# A nanobody against an antitermination protein

The starting design is a nanobody that meets an antitermination protein from Gammaproteobacteria with all three CDR loops.

Target: MRDFDIHDLVSKWGAWAVADNSNIDWPNIAAGFKGVLPYSGSKYPQCNDDEGILIDKCVAKLKQYCYEEYEIIVLHFIYRISLRNIAKYKKCSDGTIRKKVQTGLGFINGIVSILR

Starting binder: QVQLVESGGGLVQAGGSLRLSCAASGRTFSDYAMGWFRQAPGKEREFVAAISQSGSTTYYADSVKGRFTISRDNAKNTVYLQMNSLKPEDTAVYYCAAGEHLKSGDSTEKDYDYWGQGTQVTVSS

The predicted pose of the binder on its target:
Amino acid sequence: MRDFDIHDLVSKWGAWAVADNSNIDWPNIAAGFKGVLPYSGSKYPQCNDDEGILIDKCVAKLKQYCYEEYEIIVLHFIYRISLRNIAKYKKCSDGTIRKKVQTGLGFINGIVSILR
Amino acid sequence: QVQLVESGGGLVQAGGSLRLSCAASGRTFSDYAMGWFRQAPGKEREFVAAISQSGSTTYYADSVKGRFTISRDNAKNTVYLQMNSLKPEDTAVYYCAAGEHLKSGDSTEKDYDYWGQGTQVTVSS
Repeated sequence: MRDFDIHDLVSKWGAWAVADNSNIDWPNIAAGFKGVLPYSGSKYPQCNDDEGILIDKCVAKLKQYCYEEYEIIVLHFIYRISLRNIAKYKKCSDGTIRKKVQTGLGFINGIVSILR
Repeated sequence: QVQLVESGGGLVQAGGSLRLSCAASGRTFSDYAMGWFRQAPGKEREFVAAISQSGSTTYYADSVKGRFTISRDNAKNTVYLQMNSLKPEDTAVYYCAAGEHLKSGDSTEKDYDYWGQGTQVTVSS
């Protein structure tokens, strides 16, 4: 039984990264989304620095090997864009986007599981 | 796309307990953070508790901390609110809500995309 969920950790990483902690250079991925900015309030919980650094490295590997999944992870967890709106932007089904999120999270979780 | 149905409400004496359930239909329940809100007559809907997609992280309103416990069973597509040490002030319609991200205790109804129809909880003195 797992003690934590990779979805929770990546979501916390997203909040941590927006606070100017990530080494990843995000391209203007959200340019096609009206009014999309990181949330200015502190509504999303952050991970600690050790967790953030770990996930940041995993996301950098995702970018290298699985760029579309990386892009979707950034849109969803950094820009907090809904899966429905990502699907509209990508001109595919909501189910396709959900599967790509699961693949990206699975990639990250695979690395995390080896290192723990 | 997600339909939420609350149950377990009713009339209970002060100091008593109730357990609310929220059954979700749809294939993607585990993709959602879940929350409970309540609305007393003449008041705005207020945050009660939230739980992450896995259930590993929870938040509570200060007024219910220590008395209420949110939990979820992803295999059964159900989220629960165990309410102990109930007070007349807890009387309200309780709503289950779903969103794509866990929100902290200052969450509002605008932070959630899907809502149930509510279940009445009445606490008599």

Numbering runs sequentially along each chain, without an antibody scheme. CDR1 rests against target Arg98, CDR2 hydrogen-bonds to target Asp8 and Lys12, and CDR3 spans target Lys43, Tyr44 and the stretch from His76 to Leu83. All structures and outcomes here come from computation, with no assay behind them.

## CDR3 and CDR1 against the target helices

Round 1. Binder Glu100 lies against target His76 and Ser82 and hydrogen-bonds to the Leu83 backbone. What does E100R do?

Prediction: Predicted binding is weaker, and Glu100 stays. The variant cannot be placed reliably, but arginine probably cannot replace a carboxylate as a hydrogen-bond acceptor.

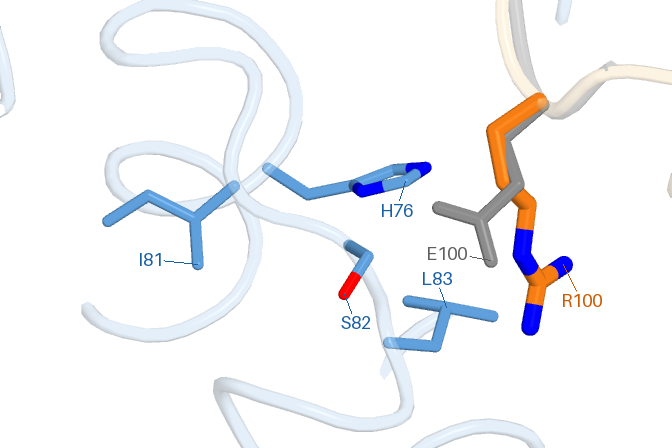
E100R overlaid on the earlier pose near target His76 and Leu83, with the old side chain gray, the new one orange and target residues blue. Throughout, dashed lines are the polar contacts of just the one model drawn; the text goes by what most predictions agree on, which may be fewer bonds.

Round 2. Binder Asp31 only grazes target His7, Arg98 and Gln102. How does D31W fare?

Prediction: The calculation favors it, and it is kept. Trp31 packs against those residues as well as target Leu83 and Val101. Its broad ring likely covers a partly nonpolar surface that aspartate leaves open.

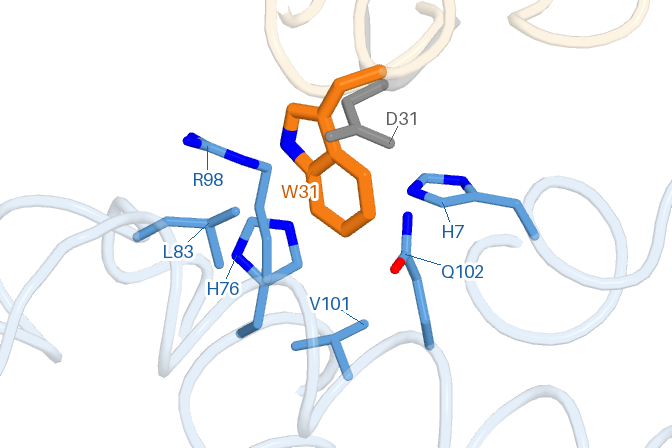
D31W among target His7, His76, Leu83, Arg98, Val101 and Gln102.

Round 3. Binder Thr28 rests on target Arg98. What follows from T28R?

Prediction: Predicted binding is much weaker, so Thr28 remains. No dependable pose emerges, though repulsion between the arginines is a plausible cause.

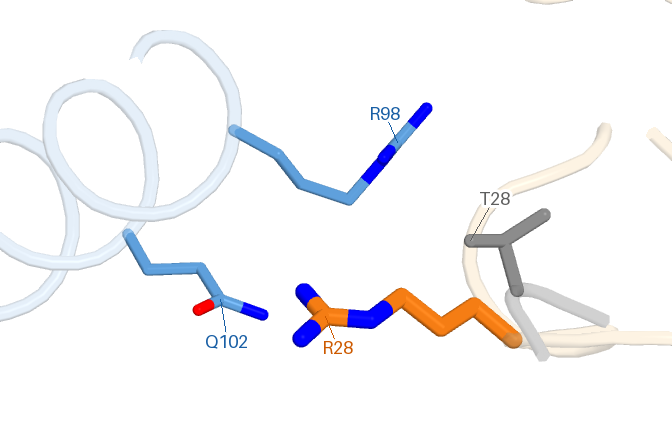
T28R beside target Arg98 and Gln102.

## Around target Tyr44, Asp8 and Arg98

Round 4. Binder Ser52 hydrogen-bonds to target Asp8, while binder Lys103 lies against target Lys43 and Tyr44. What happens with S52N and K103P together?

Prediction: Predicted binding is improved, and both mutations join the best design so far. Asn52 keeps the hydrogen bond and Pro103 keeps the packing. Proline may help by removing a positive charge near target Lys43 and stiffening the loop, but neither mutation is tested alone.

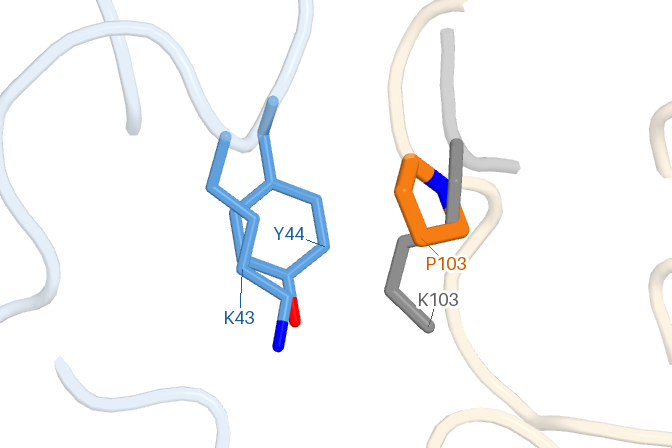
K103P beside target Lys43 and Tyr44.

Round 5. Binder Trp31 now contacts target His7, Arg98 and Val101, and binder Pro103 contacts target Lys43 and Tyr44. How does W31D with P103G compare?

Prediction: The pair is disfavored by the calculation and dropped. Asp31 forms a salt bridge with target Arg98, while Gly103 scarcely reaches target Tyr44. Binder Thr57 gains a hydrogen bond to target Asp8, and binder Tyr59 settles on target Pro45. These gains apparently fall short of replacing the lost packing.

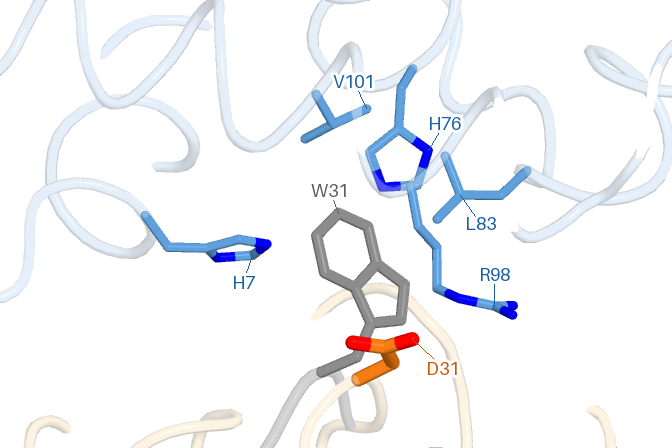
W31D among target His7, Leu83, Arg98 and Val101.

Round 6. With binder Pro103 still against target Lys43 and Tyr44, what does P103I do alone?

Prediction: Predicted binding is sharply reduced, and proline is retained. There is no trustworthy pose to inspect. Since isoleucine is also nonpolar, proline's compact shape or backbone constraint may be what matters.

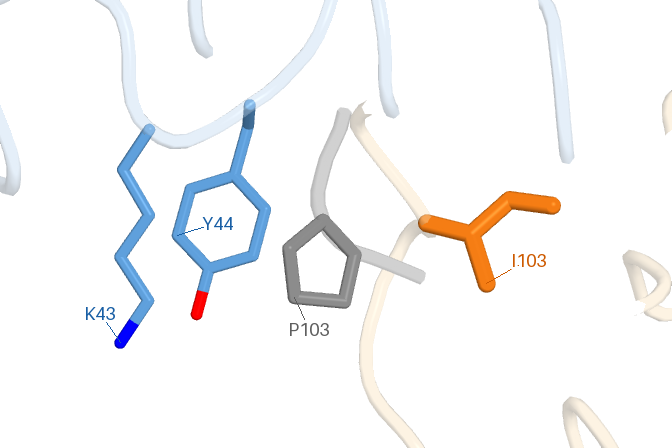
P103I overlaid on the earlier pose near target Lys43 and Tyr44.

Round 7. Binder His101 nestles among target Tyr44, His76 and Arg80, hydrogen-bonding to Arg80 and the His76 backbone. Binder Asn52 bonds to target Asp8, and binder Pro103 sits as before. What comes of N52S, H101Y and P103A?

Prediction: The calculation strongly disfavors the set, which is discarded. Tyrosine may be too long to reproduce histidine's hydrogen bonds, but an uncertain pose and simultaneous mutations leave the cause open.

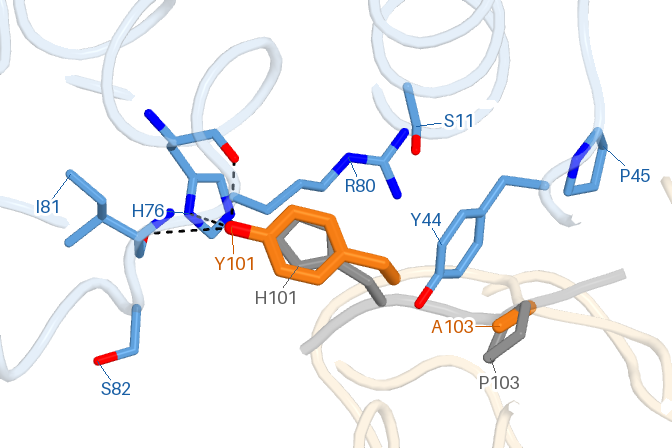
H101Y and P103A near target Tyr44, Pro45, His76 and Arg80.

## CDR2 and the contacts around target Lys43

Round 8. Binder Thr28 now brushes target Arg98, binder Ser56 skims target Asp5 and Asp8, and binder Asp111 forms a salt bridge with target Lys43. How do T28I, S56P and D111E fare?

Prediction: Predicted binding is far weaker, and none is kept. The variant has no reliable placement. Proline might distort the CDR2 turn, although either other mutation could be responsible.

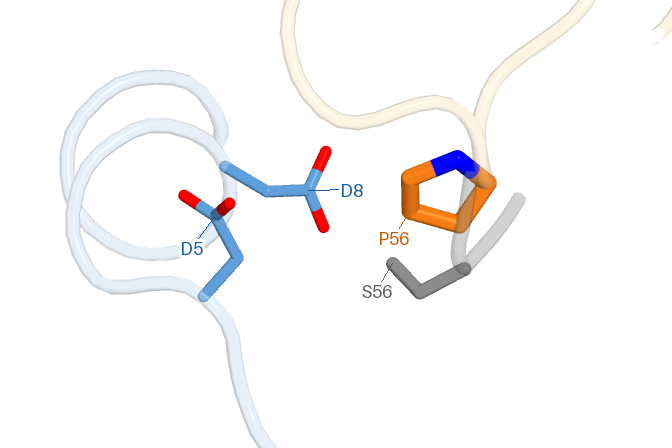
S56P beside target Asp5 and Asp8.

Round 9. Binder Asn52 bonds to target Asp8, with binder Ser56 close by, and binder Tyr59 lightly touches target Pro45. What is the effect of N52L, S56E and Y59I?

Prediction: This combination is heavily disfavored by the calculation and set aside. Its pose is unresolved, but removing a hydrogen-bond donor and adding negative charge would plausibly suit target Asp5 and Asp8 poorly.

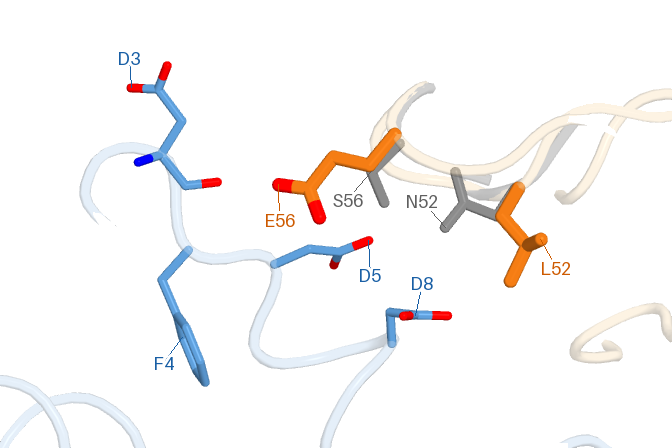
S56E and N52L overlaid on the earlier pose near target Asp3, Phe4, Asp5 and Asp8.

Round 10. Binder Ser104 pairs backbone to backbone with target Lys43, binder Asp111 forms a salt bridge with that lysine, and binder Ser107 has no lasting contact. What do S104N, S107A and D111M do?

Prediction: Predicted binding is stronger, and all three carry forward. Asn104 keeps the backbone pairing, bonds to the target Ser42 backbone, and lies against target Lys43 and Pro45. Met111 packs along target Lys43 and Tyr44, which binder Pro103 leaves, while Ala107 just reaches that lysine. Binder Thr57 gains a bond to target Asp8. Together, the new contacts seem to outweigh the lost salt bridge.

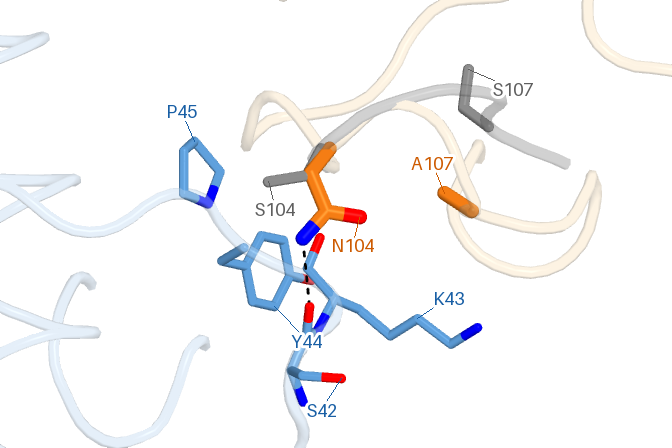
S104N and S107A beside target Ser42, Lys43, Tyr44 and Pro45.

Round 11. Binder Asp106 makes glancing contact with target Ser42. What about D106E?

Prediction: Predicted binding is essentially unchanged, so Asp106 stays. Glu106 finds no steady partner, suggesting that neither side chain contributes much.

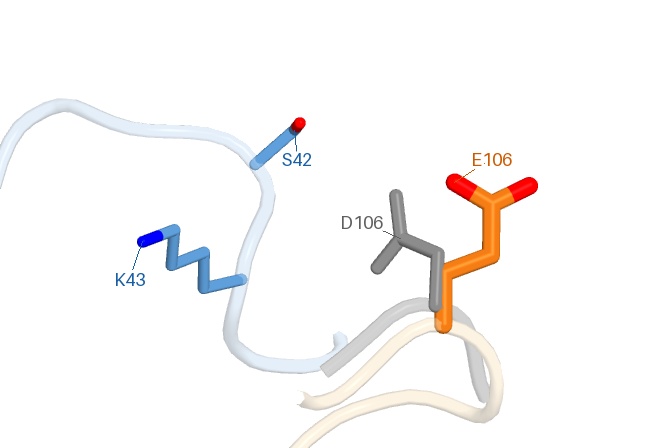
D106E near target Ser42 and Lys43.

## Along CDR2 and the middle of CDR3

Round 12. Binder Gln53 grazes target His7, and binder Tyr59 rests on target Pro45. How does Q53E with Y59D compare?

Prediction: Predicted binding is greatly reduced, and both are dropped. No pose is dependable. Lost aromatic packing or added negative charge near the target's aspartates could be the cause.

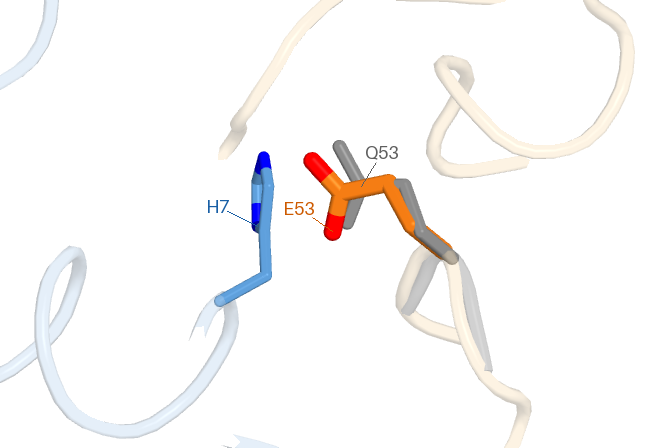
Q53E overlaid on the earlier pose beside target His7.

Round 13. Binder Gly105 has no persistent contact with the target. What follows from G105E?

Prediction: It is favored by the calculation and enters the best design so far. Glu105 has no persistent contact either, although binder Pro103 returns to target Tyr44. The contacts do not clearly explain the gain.

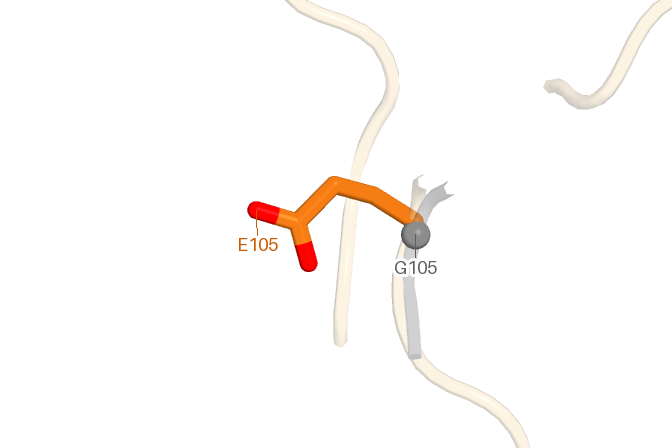
G105E, with no target residue near enough to draw.

Round 14. Binder Gln53 now lies against target His7. What does Q53Y do?

Prediction: Much weaker binding is predicted, and Gln53 remains. Tyr53 still meets target His7, but hydrogen bonds from binder Asn52 to target Asp8 and binder Ser56 to target Asp5 disappear. The bulky ring may displace its neighbors.

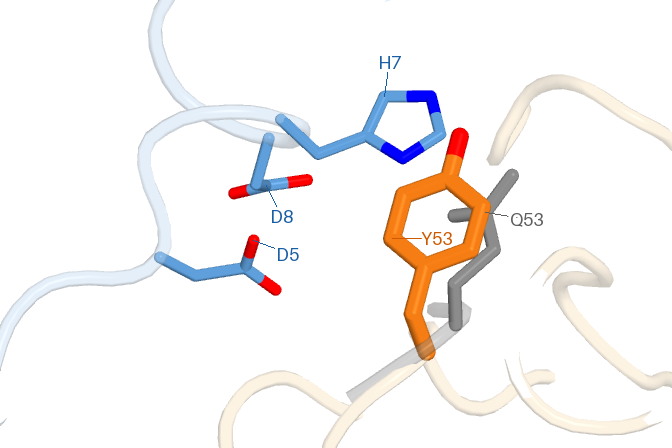
Q53Y near target Asp5, His7 and Asp8.

Round 15. Binder Pro103 sits on target Tyr44, and binder Ala107 brushes target Lys43. How do P103V and A107E fare?

Prediction: The calculation strongly disfavors them, and neither is kept. Val103 still meets target Tyr44, while Glu107 has no stable contact. Binder Leu102 gains packing with target Pro45, but binder Gln1 leaves target Arg84, and the binder Asp106 backbone loses its bond to target Lys43. A change in loop shape would fit round 6, though A107E may contribute.

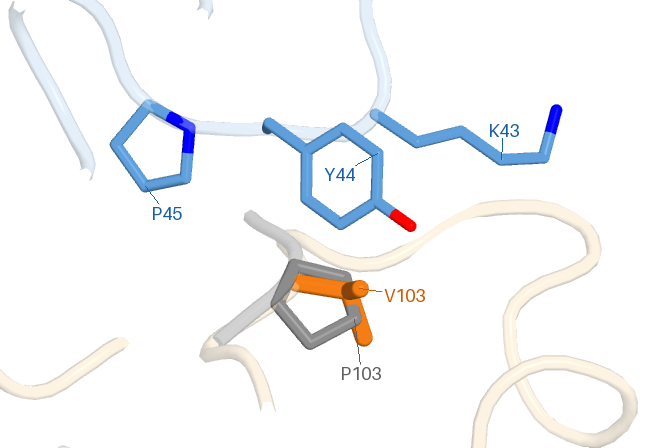
P103V beside target Lys43, Tyr44 and Pro45.

Round 16. Binder Ser54 hydrogen-bonds to target Asp5, and binder Thr57 to target Asp8 and Lys12. What happens with S54N and T57I?

Prediction: Predicted binding is greatly reduced, so the pair is discarded. Asn54 keeps its bond and adds contact with target Phe4, but Ile57 hardly reaches target Asp8, and binder Tyr59 leaves target Pro45. Losing threonine's hydroxyl is a likely cause, though it is not isolated.

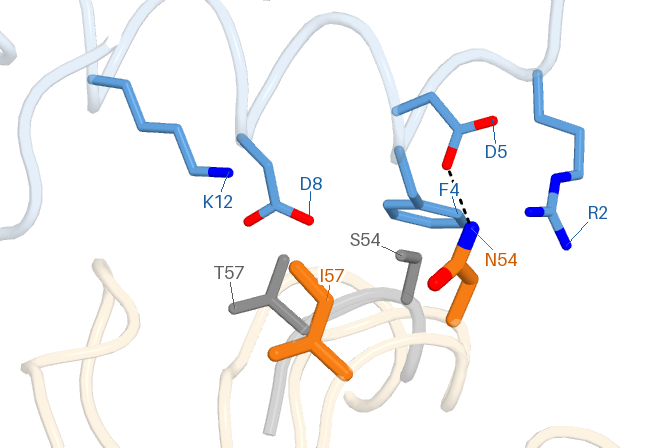
T57I and S54N near target Phe4, Asp5, Asp8 and Lys12.

## The whole interface

The best design overall comes from round 13 and carries D31W, S52N, K103P, S104N, G105E, S107A and D111M. Its modelled interface is confident, and its predicted binding is far stronger than the starting design's.

Final binder: QVQLVESGGGLVQAGGSLRLSCAASGRTFSWYAMGWFRQAPGKEREFVAAINQSGSTTYYADSVKGRFTISRDNAKNTVYLQMNSLKPEDTAVYYCAAGEHLPNEDATEKMYDYWGQGTQVTVSS

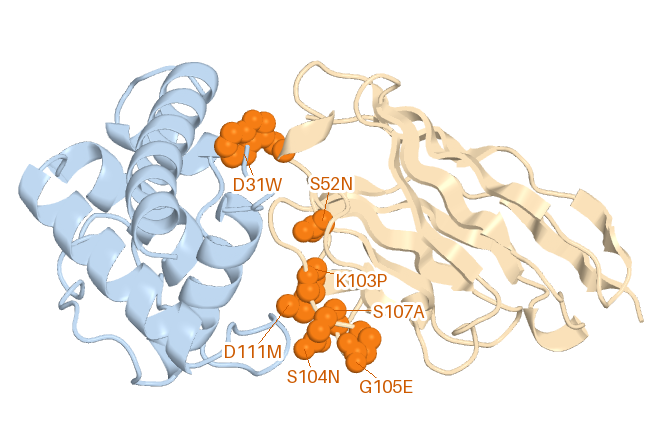
The final complex, with the target pale blue, the binder pale orange and side chains that differ from the start as orange spheres.

The predictions favor a large aromatic side chain at binder position 31, covering target His7, Leu83, Arg98, Val101 and Gln102. They favor small polar side chains at binder positions 52, 54, 56 and 57 for hydrogen bonds with target Asp5, Asp8 and Lys12. In CDR3, the favored design keeps Glu100 and His101 bonded to the target backbone. It surrounds target Lys43 and Tyr44 with a rigid Pro103, a polar Asn104 and a flexible, nonpolar Met111, while Glu105 helps for unclear reasons.

The calculations disfavor arginine at binder positions 28 and 100, tyrosine at 53 and isoleucine at 103. Combined mutations also suggest, less directly, avoiding other replacements for Pro103, new acidic residues in CDR2, and nonpolar substitutes for that loop's hydrogen-bonding side chains.